The binder covers a surface of a BlaI/MecI/CopY family transcriptional regulator made of helices, neighbouring strands and the loops between them. This surface mixes lysines and arginines with polar and hydrophobic side chains.

Target sequence: MDRGAVLARRASKIPTELELEILKILWRDGKSTVRHVRDELALTRDLAHTTVITTMKVMIEKGYLERSKEEKKFLYSPTLPREEVEGKVVGDVVGRVFDGSPLALMLNILDQAEIQKSDLDNLREYIEQKSQEVGE

Starting design, a helical minibinder of 83 residues: NFLAGLPPEQRKEYSEIMDMFSGIAMDTDAEMEKYFRELLREHPELRDRLLEAARFYIEHSDDPDERALSRRILRVLRRVLSQ

Predicted complex (target, then binder):
Amino acid sequence: MDRGAVLARRASKIPTELELEILKILWRDGKSTVRHVRDELALTRDLAHTTVITTMKVMIEKGYLERSKEEKKFLYSPTLPREEVEGKVVGDVVGRVFDGSPLALMLNILDQAEIQKSDLDNLREYIEQKSQEVGE
Amino acid sequence: NFLAGLPPEQRKEYSEIMDMFSGIAMDTDAEMEKYFRELLREHPELRDRLLEAARFYIEHSDDPDERALSRRILRVLRRVLSQ
């Protein structure tokens, strides 16, 4: 395996922080214009108009967004559902930080997070469902 | 801001035109020419509106990126309109 090629692909495998914010806006609001995305980002960031355009262009090139050309406007939508992107981000963290061990990540979360009893009960139920899928 | 002095209808129109400019800015100049040629064939009434909006943003926008984008658009529109 070429270490340089793997590192380059890993850098492009998951969205950047800004790209993820853009995806979150579009998952929430649906197909939208650049102006809508910029206005939503402006609530928390001070971004130049061109920065938003360039970021979304790169996202189209990466396959995260698609552009719909209409008569007088352009609309943008995600190509991937939120759950798929979340899975990729989690997989990246497992690989980079926890040496490929999902269990290590899970145990770290349980040790560090403040977890309510009801959440722990829900987690137990989910673990049971997941265990059945693996056994089947 | 610089749009606040415009009538509401014109303010809306210029905002929508900037959305159009922002959307097509992702393409090459040649692709932009093709887009505007097709758009103006279907909607010839937009010709003067696009030129006026581009000039307005160049002259009045506080955002240097909007001014630069509008200059690029104006150059492409002039090329499309020169036959």
């Amino acid at each position: 395996m070429d270490r340089g090629a793997v590192l380059a692909r890993r850098a492009s495998k998951i969205p950047t922080e800004l790209e993820l914010e853009i995806l979150k806006i579009l998952w929430r609001d649906g197909k939208s214009t650049v102006r809508h995305v910029r206005d939503e980002l402006a609530l928390t960031r001070d971004l130049a108009h061109t920065t938003v355009i360039t970021t979304m262009k790169v996202m189209i090139e990466k396959g995260y967004l698609e552009r719909s050309k209409e008569e007088k406007k352009f609309l943008y939508s995600p190509t991937l559902p939120r759950e798929e992107v979340e899975g990729k981000v989690v997989g990246d963290v497992v690989g980079r930080v926890f040496d490929g061990s999902p269990l290590a990540l899970m145990l770290n979360i349980l040790d560090q997070a403040e977890i309510q009893k009801s959440d722990l009960d829900n987690l137990r139920e989910y673990i049971e469902q997941k265990s059945q899928e693996v056994g089947e | 801001n610089f749009l606040a002095g415009l009538p509401p209808e014109q303010r809306k129109e210029y905002s929508e035109i900037m959305d159009m400019f922002s959307g097509i800015a992702m393409d090459t100049d040649a692709e932009m020419e093709k887009y505007f040629r097709e758009l103006l064939r279907e909607h010839p009434e937009l010709r003067d509106r696009l030129l006026e909006a581009a000039r307005f943003y160049i002259e009045h926008s506080d955002d240097p990126d909007e001014r630069a984008l509008s200059r690029r658009i104006l150059r492409v529109l002039r090329r499309v309109l020169s036959q």

All structures and binding effects described here are computed, and none is an experimental result. Mutations always refer to the binder, and each variant is compared with its parent, the best design up to that point.

## Variant 1: E66D

Binder Glu66, in helix 4, only grazes target Arg38. Shortening it to aspartate is expected to enhance affinity. Asp66 forms a salt bridge with target Arg35, so the shorter side chain probably places the same charge more usefully. E66D is carried forward.

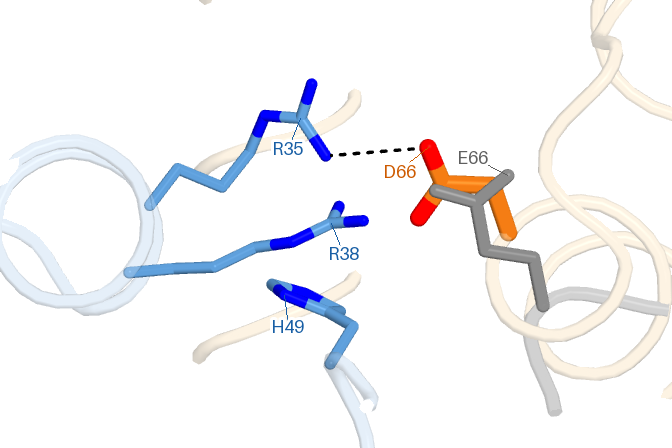
E66D near target Arg35, Arg38 and His49, with the old side chain gray, the new one orange and target residues blue. Throughout, dashed lines are the polar contacts of just the one model drawn; the text goes by what most predictions agree on, which may be fewer bonds.

## Variant 2: S22V, M26E, D65T

Binder Ser22 hydrogen-bonds to target His49, while binder Met26 lies against target Ile53, Met56, Lys57 and Tyr76. Binder Asp65 contacts the target's Thr50 and His49 backbone. The variant ranks far lower, and no reliable complex is predicted. Putting a charge in Met26's largely hydrophobic site is a plausible cause, though the other mutations may contribute.

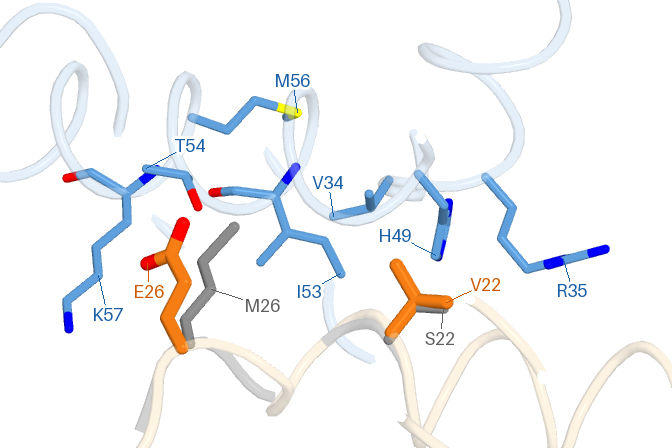
M26E and S22V laid onto the parent's pose, near target His49, Ile53, Met56 and Lys57.

## Variant 3: M20T, G23A

In binder helix 1, Met20 rests on target Lys72 and the Gly23 backbone hydrogen-bonds to target Arg67. Predicted binding is much weaker, with the binder's placement uncertain. Alanine's methyl group may crowd a close approach that glycine allows, or threonine may cover the lysine poorly.

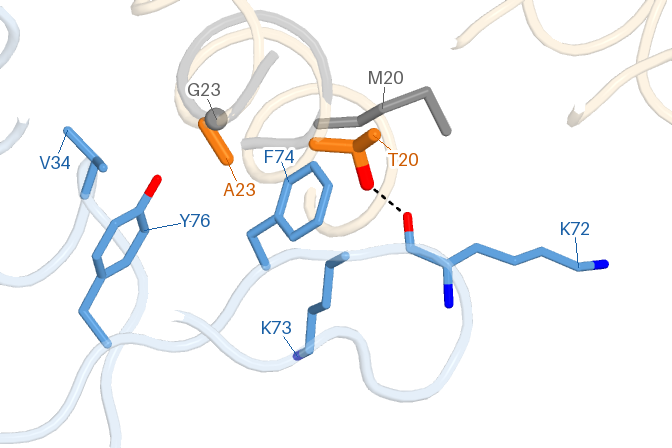
G23A and M20T with target Val34, Lys72, Lys73, Phe74 and Tyr76.

## Variant 4: M20I, S22T, I24V

The binder's Met20, Ser22 and Ile24 contact target Lys72, His49 and Phe74, respectively. This variant scores above the parent and replaces it. Ile20 reaches target Lys73 as well as Lys72, Thr22 trades the hydrogen bond for packing against target Val34, and Val24 stays on Phe74. Compact branched side chains may fit helix 1 more snugly to the target, but other contacts shift too and no single mutation can be credited.

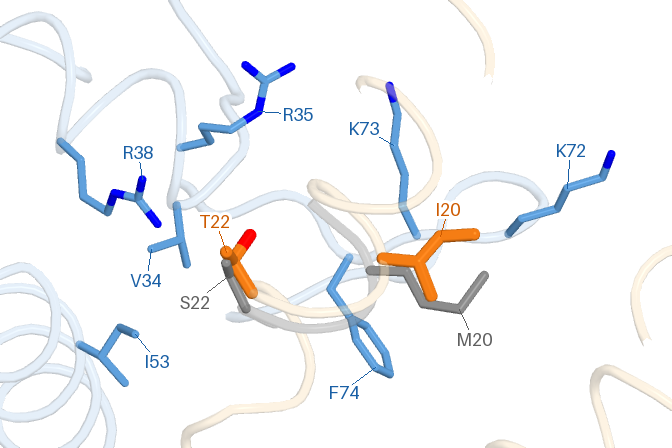
S22T and M20I near target Val34, Ile53, Lys72 and Lys73.

## Variant 5: L39V, D66G

Binder Leu39 packs against target Lys72, and in this parent binder Asp66 pairs with target Arg38 and hydrogen-bonds to target His49. The mutations are expected to reduce affinity sharply. Neither smaller residue keeps a stable contact, and the binder's Asp63 and Asp65 lose hydrogen bonds to His49. The anchoring of helix 4 probably suffers, perhaps also because glycine destabilizes helices.

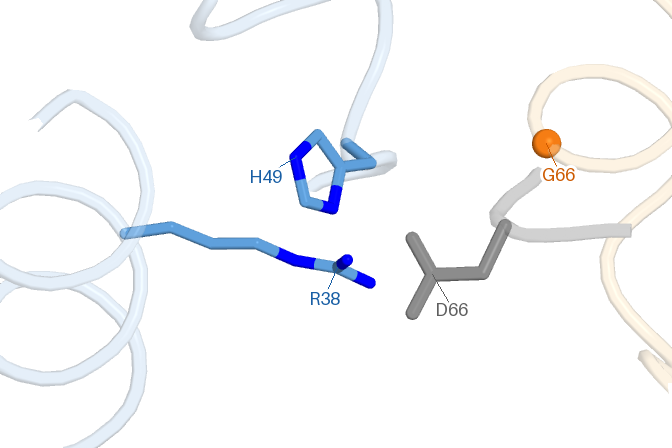
D66G beside target Arg38 and His49.

## Variant 6: M18F, M26Y, Y35E

Binder Met18 brushes target Arg35, and binder Met26 contacts target Lys57, Ile60 and Tyr76. Binder Tyr35 lies on target Lys69 and Phe74 and hydrogen-bonds to the target's Lys72 backbone. The result scores far below the parent and yields no dependable pose. A rigid ring may not fit where the flexible Met26 does, although this variant alone cannot separate the mutations.

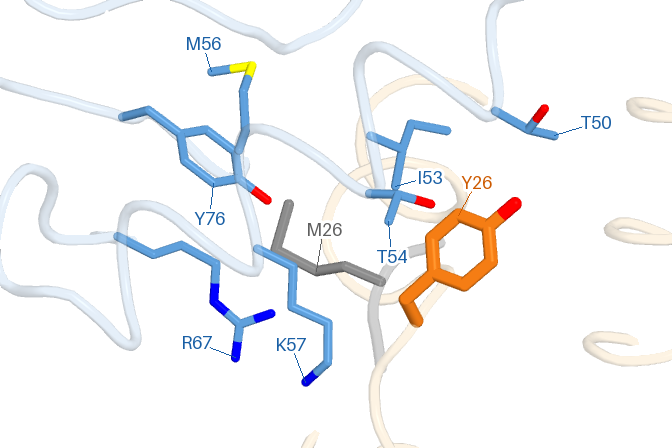
M26Y among target Ile53, Met56, Lys57 and Tyr76.

## Variant 7: S61D, D65Q

Binder Ser61 is a loop residue with no lasting target contact, while binder Asp65 touches target His49 and hydrogen-bonds to its backbone. Predicted binding is stronger, and both mutations are kept. Gln65 packs against target Thr50 and hydrogen-bonds to it, which its longer reach may allow. Binder Asp19 also gains contacts with target Thr33 and Lys73. Asp61 stays off the interface, so the contacts do not reveal its role.

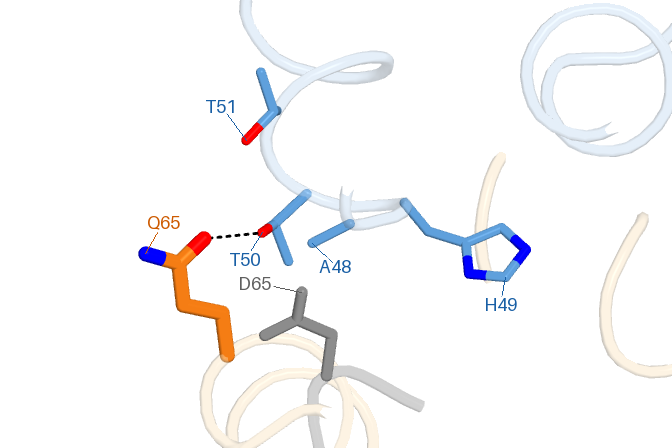
D65Q with target Ala48, His49, Thr50 and Thr51.

## Variant 8: M18F, Y35E, L46D

Binder Met18 lies on target Arg35 and binder Leu46 on target Lys72, while binder Tyr35 contacts target Lys69, Phe74 and the Lys72 backbone. The combination ranks higher and becomes the parent. Phe18 packs against target His49, Glu35 forms a salt bridge with Lys69 while still touching Phe74, and Asp46 pairs with Lys72. Matching acids to these lysines probably helps, even though binder Arg49 now sits near Lys72. The shared M18F and Y35E also point to M26Y as the problem in variant 6, although the backgrounds differ.

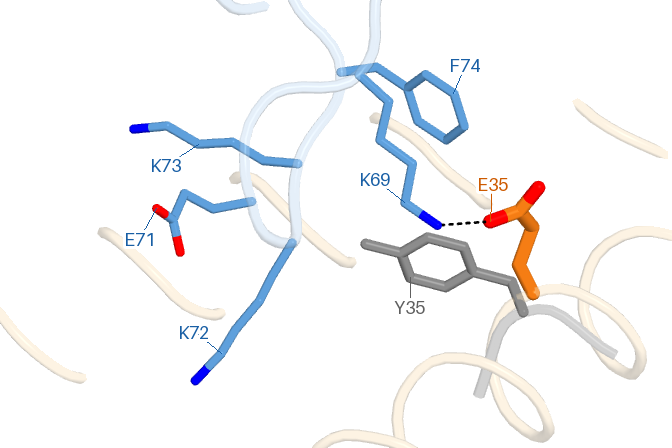
Y35E near target Lys69, Lys72 and Phe74.

## Variant 9: I20R, V24I, D66Q

Binder Ile20 rests on target Lys72, binder Val24 skims target Phe74, and binder Asp66 hydrogen-bonds to the side chain and backbone of target His49. A large drop in affinity is predicted. Ile24 packs on Phe74 and Arg20 hydrogen-bonds to the Lys72 backbone, but the arginine brings positive charge next to that lysine. Gln66 gives up His49 for target Thr50. Repulsion and the lost hydrogen bonds likely outweigh the gains.

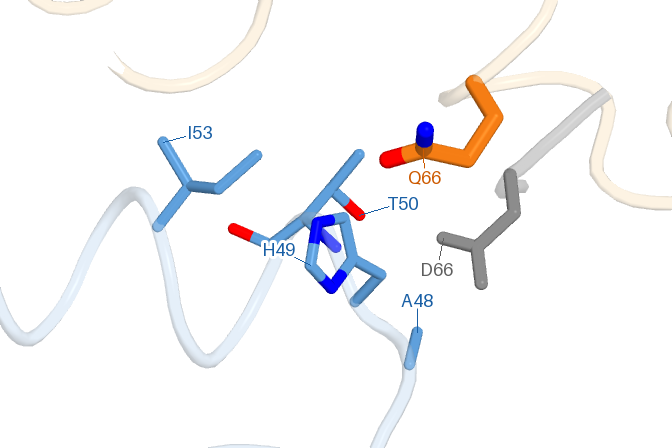
D66Q with target Ala48, His49, Thr50 and Ile53.

## Variant 10: D19Y, A25R

Binder Asp19 forms a salt bridge with target Arg35 and touches target Thr33 and Lys73, whereas binder Ala25 hardly reaches target Ile53. The variant ranks far below the parent, and its binding mode is unresolved. Tyrosine cannot supply the salt bridge, and arginine adds bulk and positive charge against an already basic surface, so either could be responsible.

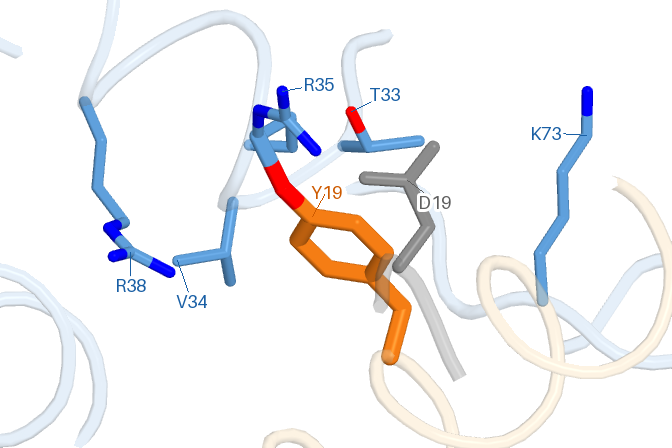
D19Y near target Thr33, Arg35 and Lys73.

## Variant 11: T22E, G23E, M26D

Binder Thr22 sits against target Val34, His49 and Ile53, and the binder's Gly23 backbone bonds to target Arg67. Binder Met26 covers target Ile53, Met56, Lys57 and Tyr76. Predicted binding is far weaker, and no convincing complex emerges. Despite the nearby basic residues, these tightly packed positions probably cannot accommodate carboxylates, which are costly to remove from water.

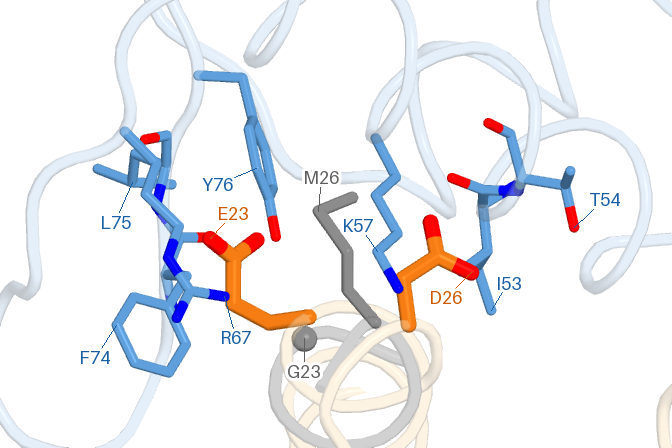
M26D and G23E laid onto the parent's pose, near target Ile53, Lys57, Arg67 and Tyr76.

## Variant 12: D19S, D66S

Binder Asp19 pairs with target Arg35, and binder Asp66 hydrogen-bonds to target His49. With serine at both positions, the design scores far below the parent and cannot be placed reliably. Serine is shorter and uncharged, so it probably reproduces neither interaction well.

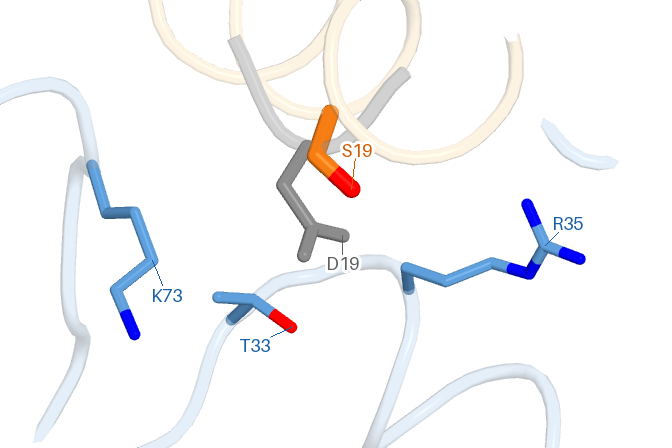
D19S with target Thr33, Arg35 and Lys73.

## Variant 13: G23E, D63V

Binder Gly23 meets target Arg67 through its backbone, and binder Asp63, in a loop, lightly touches target Ala48. These mutations are expected to reduce affinity greatly, and the modelled pose is unreliable. Every variant that gives position 23 a side chain has fared badly, which suggests a lack of room, though none changes Gly23 alone.

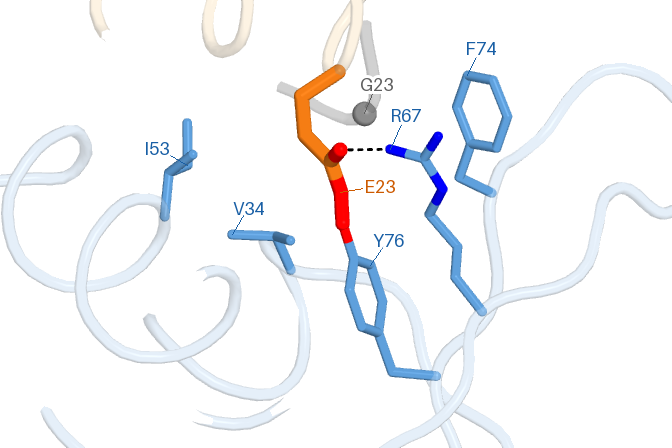
G23E near target Val34, Arg67, Phe74 and Tyr76.

## Variant 14: V24L, D63S, L69Y

The binder's Val24 and Asp63 make marginal contact with target Phe74 and Ala48, respectively, and binder Leu69 packs against target Thr50. The variant ranks lower. Leu24 lies more fully on Phe74, Ser63 remains marginal and Tyr69 stays on Thr50. Helix 1 gains some contacts, but binder Glu35 leaves Phe74 and binder Gln65 loses its hydrogen bond to Thr50. The larger side chains may be displacing these neighbours.

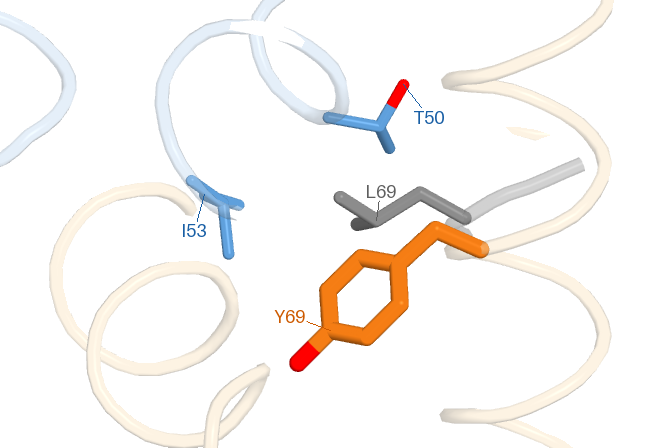
L69Y beside target Thr50 and Ile53.

## Variant 15: D19Q

Binder Asp19 sits among target Thr33, Arg35 and Lys73, forming a salt bridge with the arginine. With glutamine here, predicted binding is much weaker and no trustworthy pose is found. This mutation isolates position 19. Glutamine is polar but neutral and longer, so aspartate's charge, and perhaps its size, appears essential, consistent with the tyrosine and serine variants.

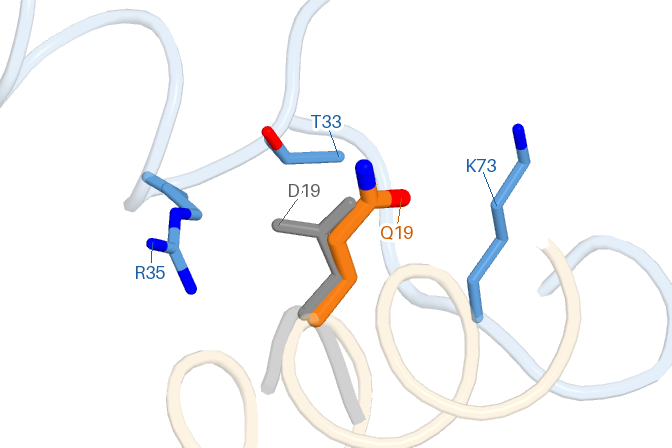
D19Q with target Thr33, Arg35 and Lys73.

## Variant 16: S15M, L39M, L69M

Binder Ser15 grazes target Arg35, while the binder's Leu39 and Leu69 pack against target Lys72 and Thr50, respectively. The variant scores about level with the parent, which is retained. Met15 rests on Arg35, and Met39 and Met69 keep the leucines' contacts, suggesting that these positions tolerate a flexible hydrophobic side chain.

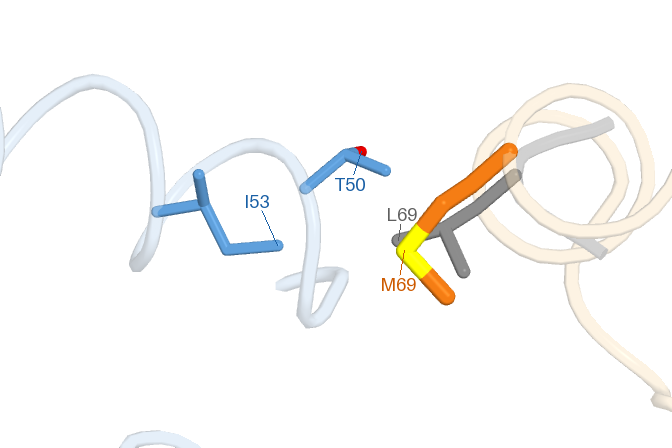
L69M beside target Thr50 and Ile53.

## What the predictions favor

The best design is variant 8, which carries M18F, M20I, S22T, I24V, Y35E, L46D, S61D, D65Q and E66D. It ranks far higher than the starting design, and its interface is predicted with confidence.

Final sequence: NFLAGLPPEQRKEYSEIFDIFTGVAMDTDAEMEKEFRELLREHPEDRDRLLEAARFYIEHDDDPQDRALSRRILRVLRRVLSQ

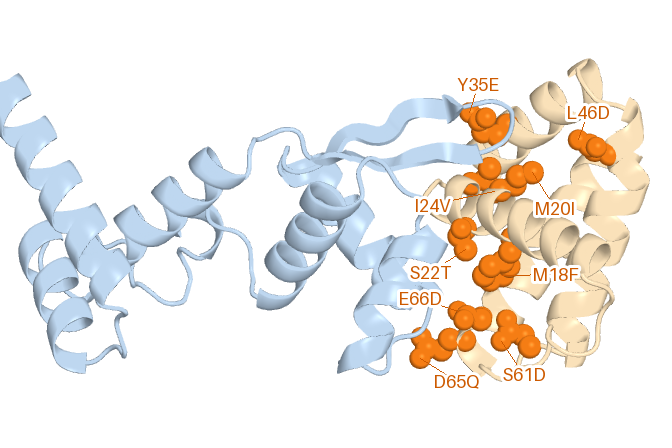
The final complex, with the target pale blue, the binder pale orange and side chains that differ from the start as orange spheres.

The predictions favor a closely fitted binder helix 1, with Thr22 against target Val34, His49 and Ile53, no side chain at position 23, and a flexible, nonpolar Met26 on target Ile53, Met56, Lys57 and Tyr76. The binder's Phe18 adds packing on target His49, and its Ile20 and Leu39 cover target Lys72.

Around this core, acids meet the target's basic residues: binder Asp19 pairs with Arg35, Asp27 with Arg67, Glu35 with Lys69 and Asp46 with Lys72. In binder helix 4, the favored residues are a short, acidic Asp66 at target His49, and a polar Gln65 and aliphatic residue 69 at target Thr50. Single mutations support only Asp19 and Asp66, so the other preferences are less certain.

The predictions argue against removing either of those two aspartates, adding a side chain at position 23, placing an acid or aromatic ring at position 26, or putting a positive charge at position 20 beside target Lys72.